Designing a minibinder against an Actinomycetes DUF6671 family protein

A leucine near the end of a target helix, ringed by binder side chains, marked this site, with a mostly nonpolar helical face on one side and a proline-bearing loop on the other. The target was a DUF6671 family protein from Actinomycetes, possibly a single domain of it. All structures and binding effects here were computed, not measured, and may be mistaken.

Target sequence: METDMRAHLNPTRMRSIARLATELAERLDRLCARCDAPGFGHIATEPGLPCKFCFTATPQPAADIHGCARCEHRTRIERHELADPAGCPSCNP

Starting binder, 90 residues: MSFDEFFDEIDKILKGDEKMRIRALETKNSIKKLMSPKEMSLLVKIFGSTFMKRAKKRKGKKLKMLADRAVLLLSNEFVPKMEELNAENQ

A model of the two together, with the target as the first chain:
Amino acid sequence: METDMRAHLNPTRMRSIARLATELAERLDRLCARCDAPGFGHIATEPGLPCKFCFTATPQPAADIHGCARCEHRTRIERHELADPAGCPSCNP
Amino acid sequence: MSFDEFFDEIDKILKGDEKMRIRALETKNSIKKLMSPKEMSLLVKIFGSTFMKRAKKRKGKKLKMLADRAVLLLSNEFVPKMEELNAENQ
């Protein structure tokens, strides 16, 4: 029995699928500079973005790690900003 | 290109690598359980078309590396995200 769900199609879900598929396709296109393997791209973040006021490491990402799917080649891309004190465990416990 | 045709091409490329062929089959089956036919078509239209464009330019080990990466992106990134989305809507 088919329900009339066309008015209730979740455009957010379809949009999320499209966005994720697009991001992975773009990552598939990127090649590792060291070994030429496809799929070089973001694999992790490093926490520890320093607080703007006290410079205490916060849980916010300090860098983005891009990596190869095949070899040990990684690049670390530091973020340039400092963390909002509202998210600092020392300034706002 | 259909969802099944996309994975058939992957399977052909992975001939001789049984671990990756099994992983590709598991990934295919997971996606079929998680997504409607319309949603699978969208995935193939976007991700599969890019794969096929790049596959046409490659041969041998480079082609296999592309297929390996496609399977790993789908199994390690796409499938877990779809599981999260399904859990939110259950």

That leucine was the target's L28. The binder's helices 3 and 4 covered the target helix from R13 to D29, with salt bridges flanking the nonpolar contacts. Below, residues belong to the binder unless assigned to the target.

There was reason to expect that K62Q/A70L, in helix 4, made binding weaker than in the starting design. Position 62 made no lasting contact with either side chain, while L70 pressed against target L28, which alanine had only grazed. Crowding was possible, but the contacts gave no clear explanation.

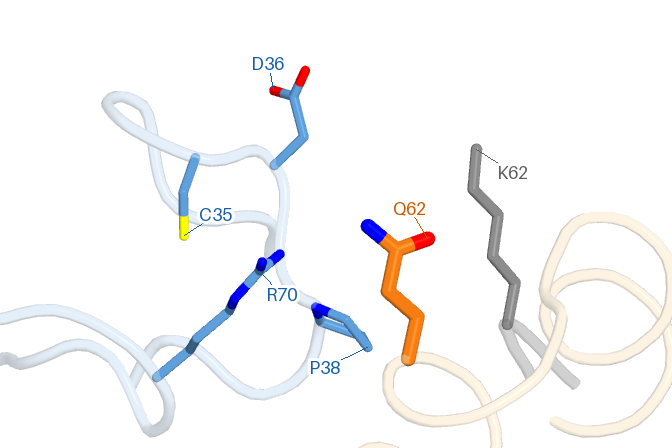
K62Q, with the old side chain gray, the new one orange, and target C35, D36, P38 and R70 blue. These views use one predicted model apiece and draw its polar contacts as dashes; some don't hold up in repeat predictions, and the text doesn't count them.

For I46V/E77D, the predicted binding outlook was neutral. In helix 3, the shorter valine lost target A18 but kept target A21 and T22. In helix 4, aspartate preserved both the contact with target L24 and the salt bridge to target R27.

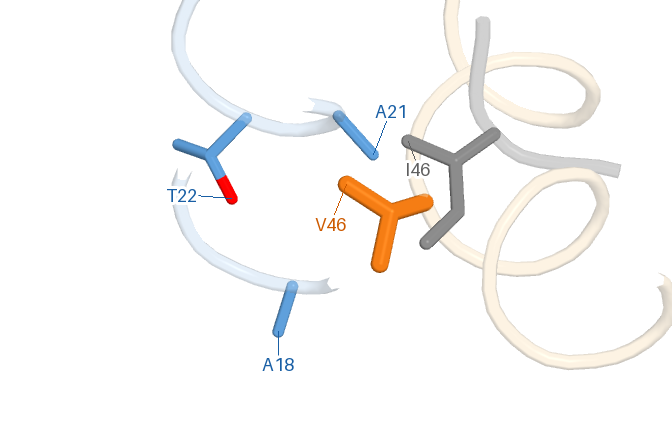
I46V beside target A18, A21 and T22.

After M65W, the predicted affinity was higher. This helix 4 methionine had rested on target P38, whereas tryptophan reached target A37 and R70, its broad ring plausibly covering the loops better. Elsewhere, R58 gained a salt bridge and a backbone hydrogen bond to target D36. This mutant became the best design so far.

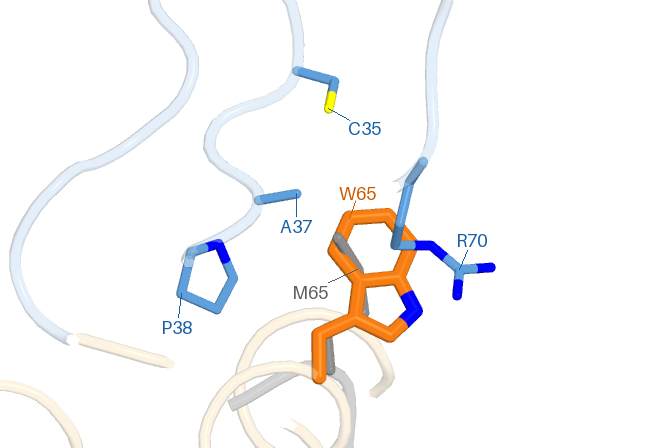
M65W beside target C35, A37, P38 and R70.

M35L, applied to this binder, yielded predicted binding equivalent to that of the best design so far. The loop residue left target I17 and only brushed target R13. F78 picked up target I17, perhaps compensating.

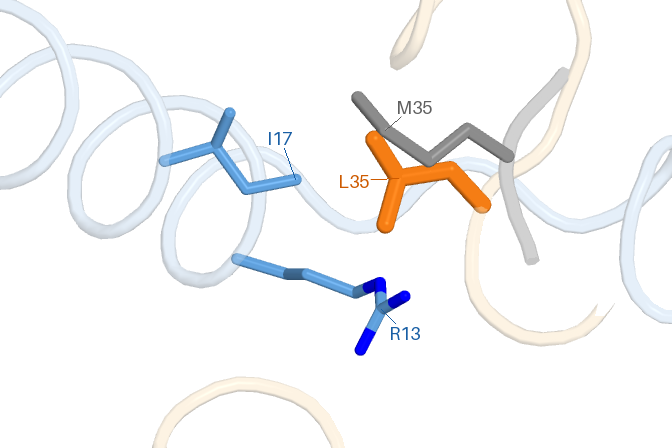
M35L beside target R13 and I17.

Modelled affinity after F47W/K81W stood below that of the best design so far. W47 met target L24, A25 and L28 as phenylalanine had, and W81 added target S16 and I17 to lysine's contact with target L20. The larger rings may have fitted awkwardly, though neither could be blamed individually.

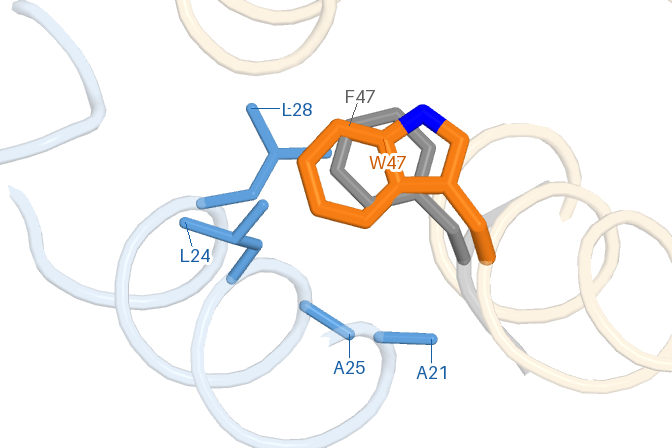
F47W beside target A21, L24, A25 and L28.

There was reason to expect that K38M made binding neither stronger nor weaker. Both side chains lay against target M14 from helix 3, suggesting that lysine's charge mattered little there.

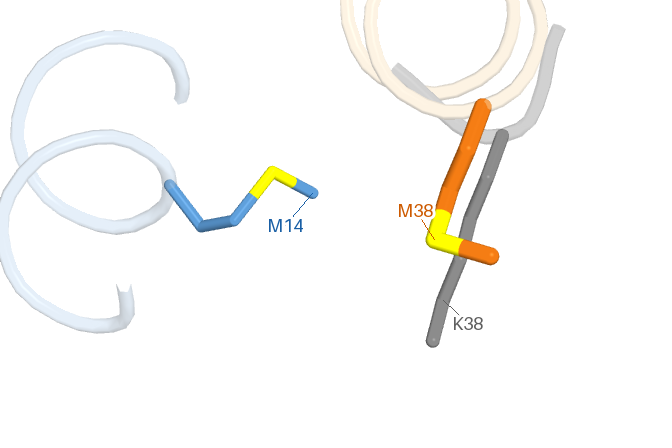
K38M beside target M14.

For R54G/L66F, the predicted binding outlook was negative. Glycine removed the salt bridge to target D29 and may have loosened helix 3, while F66 kept leucine's contacts with target L28 and P38. R58 also let go of target D36, and W65 of target A37. Either mutation could have been responsible.

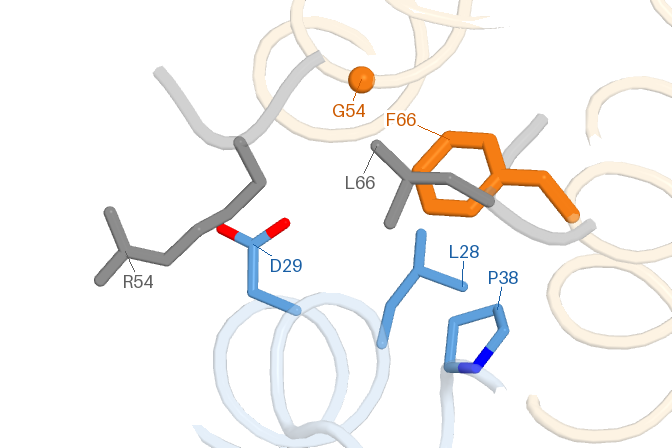
R54G/L66F beside target L28, D29 and P38.

After L42Q/N89Y, the computed affinity was about the same. The polar glutamine in helix 3 retained target M14 and A18 but lost target I17. Near the binder's C-terminus, position 89 merely traded a glancing contact with target R13 for one with target N10.

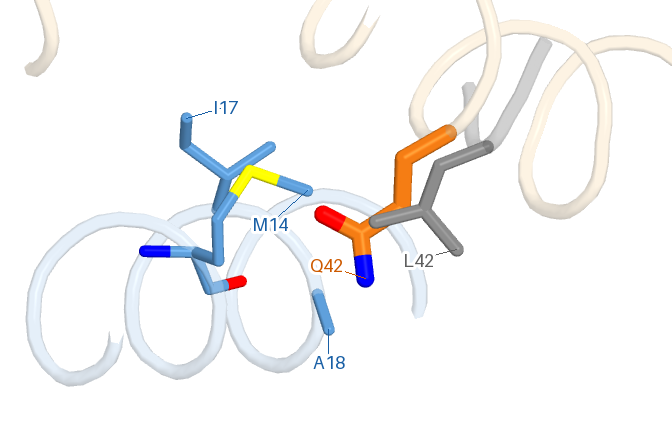
L42Q beside target M14, I17 and A18.

R58H/L73F yielded a binder predicted to match the best design so far. Histidine gave up the loop arginine's bonds to target D36, while F73 spread from target L28 onto target L24, R27 and G39. The loss and gain may have cancelled, or both may have mattered little.

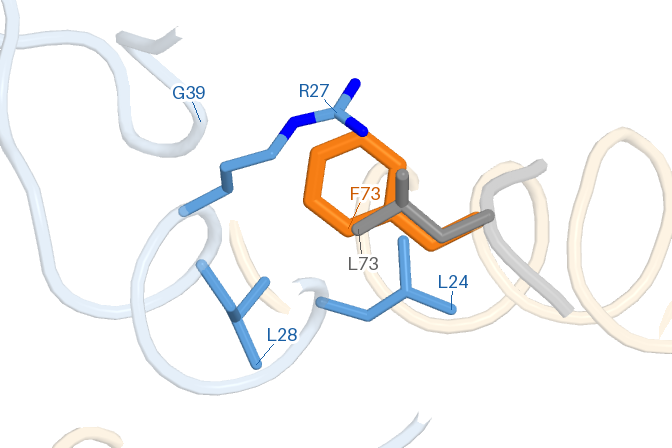
L73F beside target L24, R27, L28 and G39.

Predicted affinity after L43I/F47D stood level with that of the best design so far. Position 43 remained on the fringe of the interface. D47 lost target L28 but touched target A21 and L24 and hydrogen-bonded to the backbone of target A25. A charge on a nonpolar surface is usually costly, so that bond and new contacts from L73 and L74 to target L24 may have compensated.

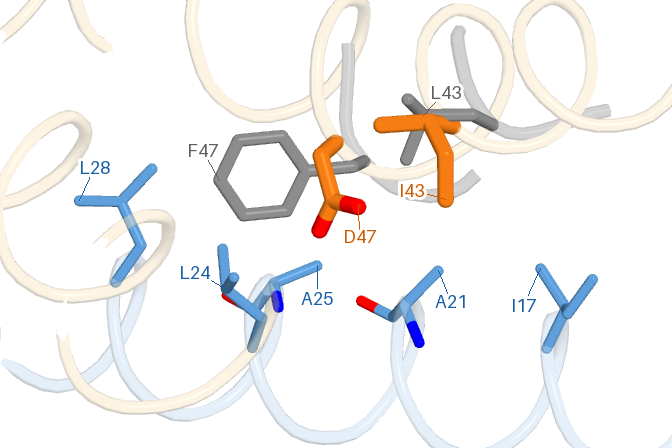
L43I/F47D beside target I17, A21, L24, A25 and L28.

There was reason to expect that E9K left binding essentially unchanged. This charge reversal lay in helix 1, where neither side chain engaged the target.

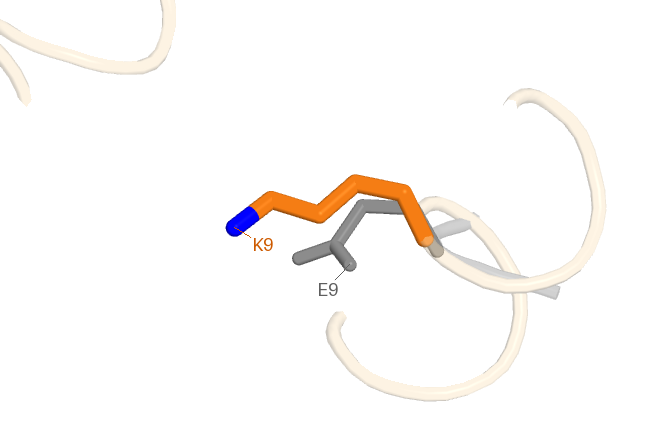
E9K, with no target residue near enough to be drawn.

For L42M, the predicted binding outlook was neutral. Methionine, similarly nonpolar and of comparable size, covered target M14, I17 and A18 just as leucine had.

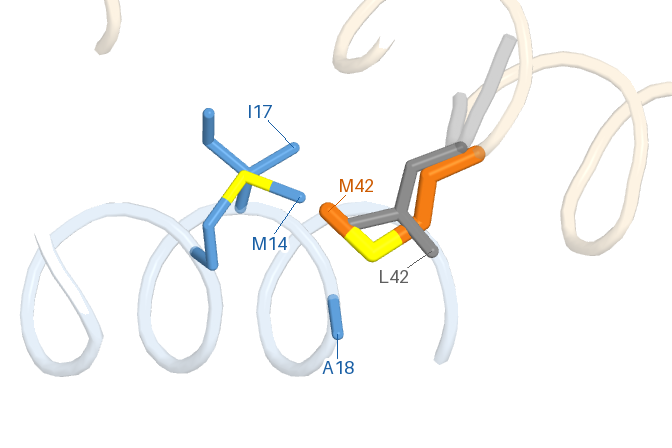
L42M beside target M14, I17 and A18.

After M35L/R69S, the predicted affinity was higher. In helix 4, arginine had lain across target L28, P38 and G39, whereas serine sat against target P38 and hydrogen-bonded to its backbone. W65 gained target D36, L72 gained target R70 and L73 gained target L24, although R58 lost its bonds to target D36. L35 again left target I17.

Because M35L alone had been neutral, R69S was the likely source of the gain, perhaps because a small polar side chain let the helix settle against the target's loops. Both mutations joined M65W in the best design so far.

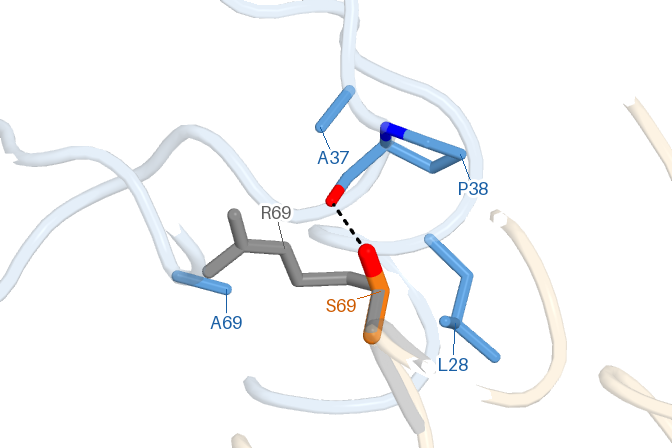
R69S, with the old binder laid onto the new pose, beside target L28, A37, P38 and A69.

F51Y, applied to this new binder, yielded about the same modelled affinity. The helix 3 phenylalanine had leaned on target L28 and tyrosine only skimmed it, suggesting that this particular contact could be relaxed.

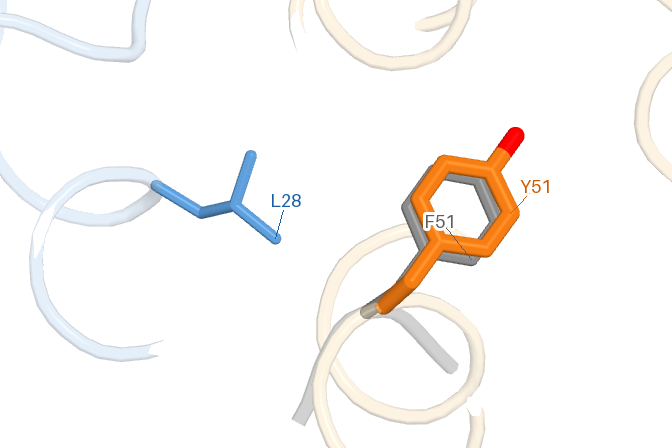
F51Y beside target L28.

Predicted affinity after T50M/S69V stood far below that of the best design so far. M50 touched target A25 as threonine had. V69 met target P38 and A69 but had no hydroxyl for the backbone hydrogen bond, and the contacts of W65 with target D36, L72 with target R70 and L73 with target A69 disappeared. This pointed to the branched, nonpolar valine disturbing the fit at the loops, though T50M could have contributed.

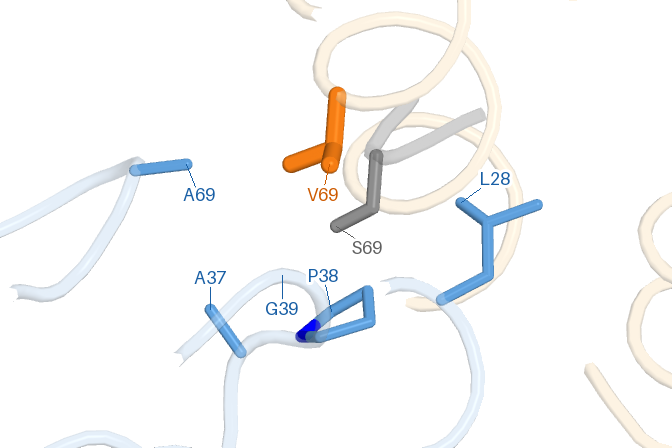
S69V beside target L28, A37, P38, G39 and A69.

There was reason to expect that W65Y neither strengthened nor weakened binding. Tyrosine lost target D36 but kept target A37 and R70, adding a hydrogen bond to the latter. Either aromatic ring apparently suited this surface.

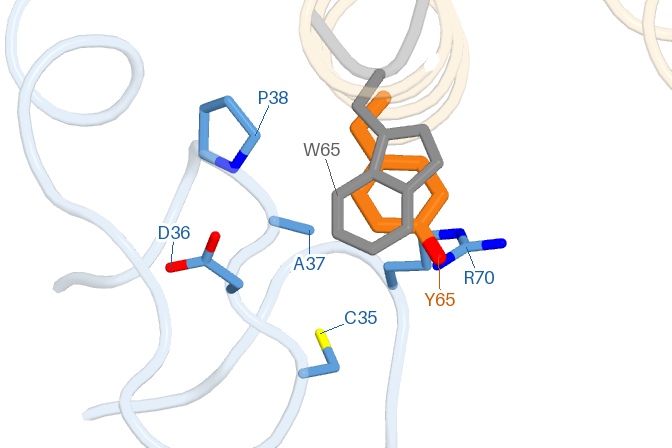
W65Y beside target D36, A37, P38 and R70.

For N89Y, the predicted binding outlook was neutral. Tyrosine reached target L9 where asparagine had made no lasting contact, but the addition was probably too peripheral to matter.

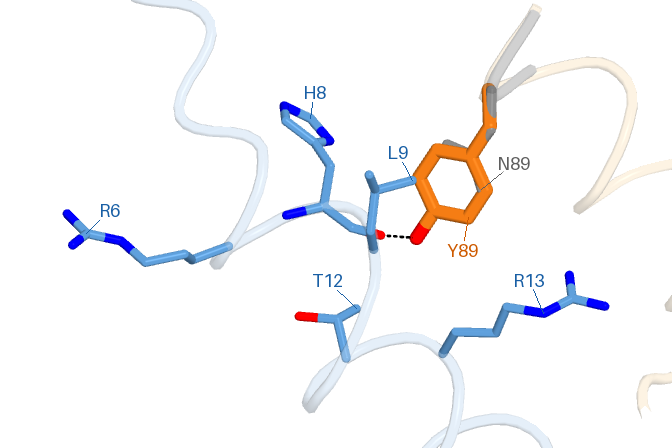
N89Y beside target R6, H8, L9, T12 and R13.

The best design overall carried M35L/M65W/R69S. It was predicted to bind far better than the start, and its interface was modelled with confidence.

Final binder: MSFDEFFDEIDKILKGDEKMRIRALETKNSIKKLLSPKEMSLLVKIFGSTFMKRAKKRKGKKLKWLADSAVLLLSNEFVPKMEELNAENQ

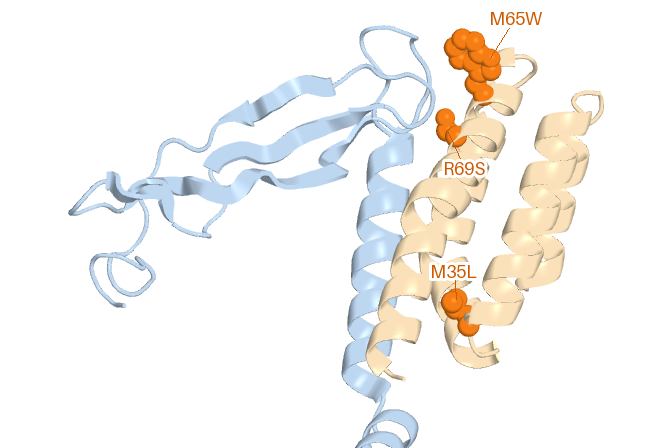
The final complex, with the target pale blue, the binder pale orange, and the side chains of M35L/M65W/R69S as orange spheres.

Along the target helix, the predictions favored a nonpolar face built from L42, I46, F47, L66, L73, F78 and M82. Salt bridges bordered it, from E39 to target R13, E77 to target R27 and R54 to target D29. This face tolerated several substitutions, even aspartate at 47 alongside L43I, but none improved predicted binding.

The gains came at the target's loops, where the predictions favored an aromatic side chain at binder position 65, against target A37 and R70, and a small hydrogen-bond donor, serine, at binder position 69, facing the backbone of target P38. They disfavored T50M/S69V most strongly, and also R54G/L66F, which removed a salt bridge, and the bulkier K62Q/A70L and F47W/K81W, with each warning applying to the pair. Extra contact alone was no guarantee of better predicted binding.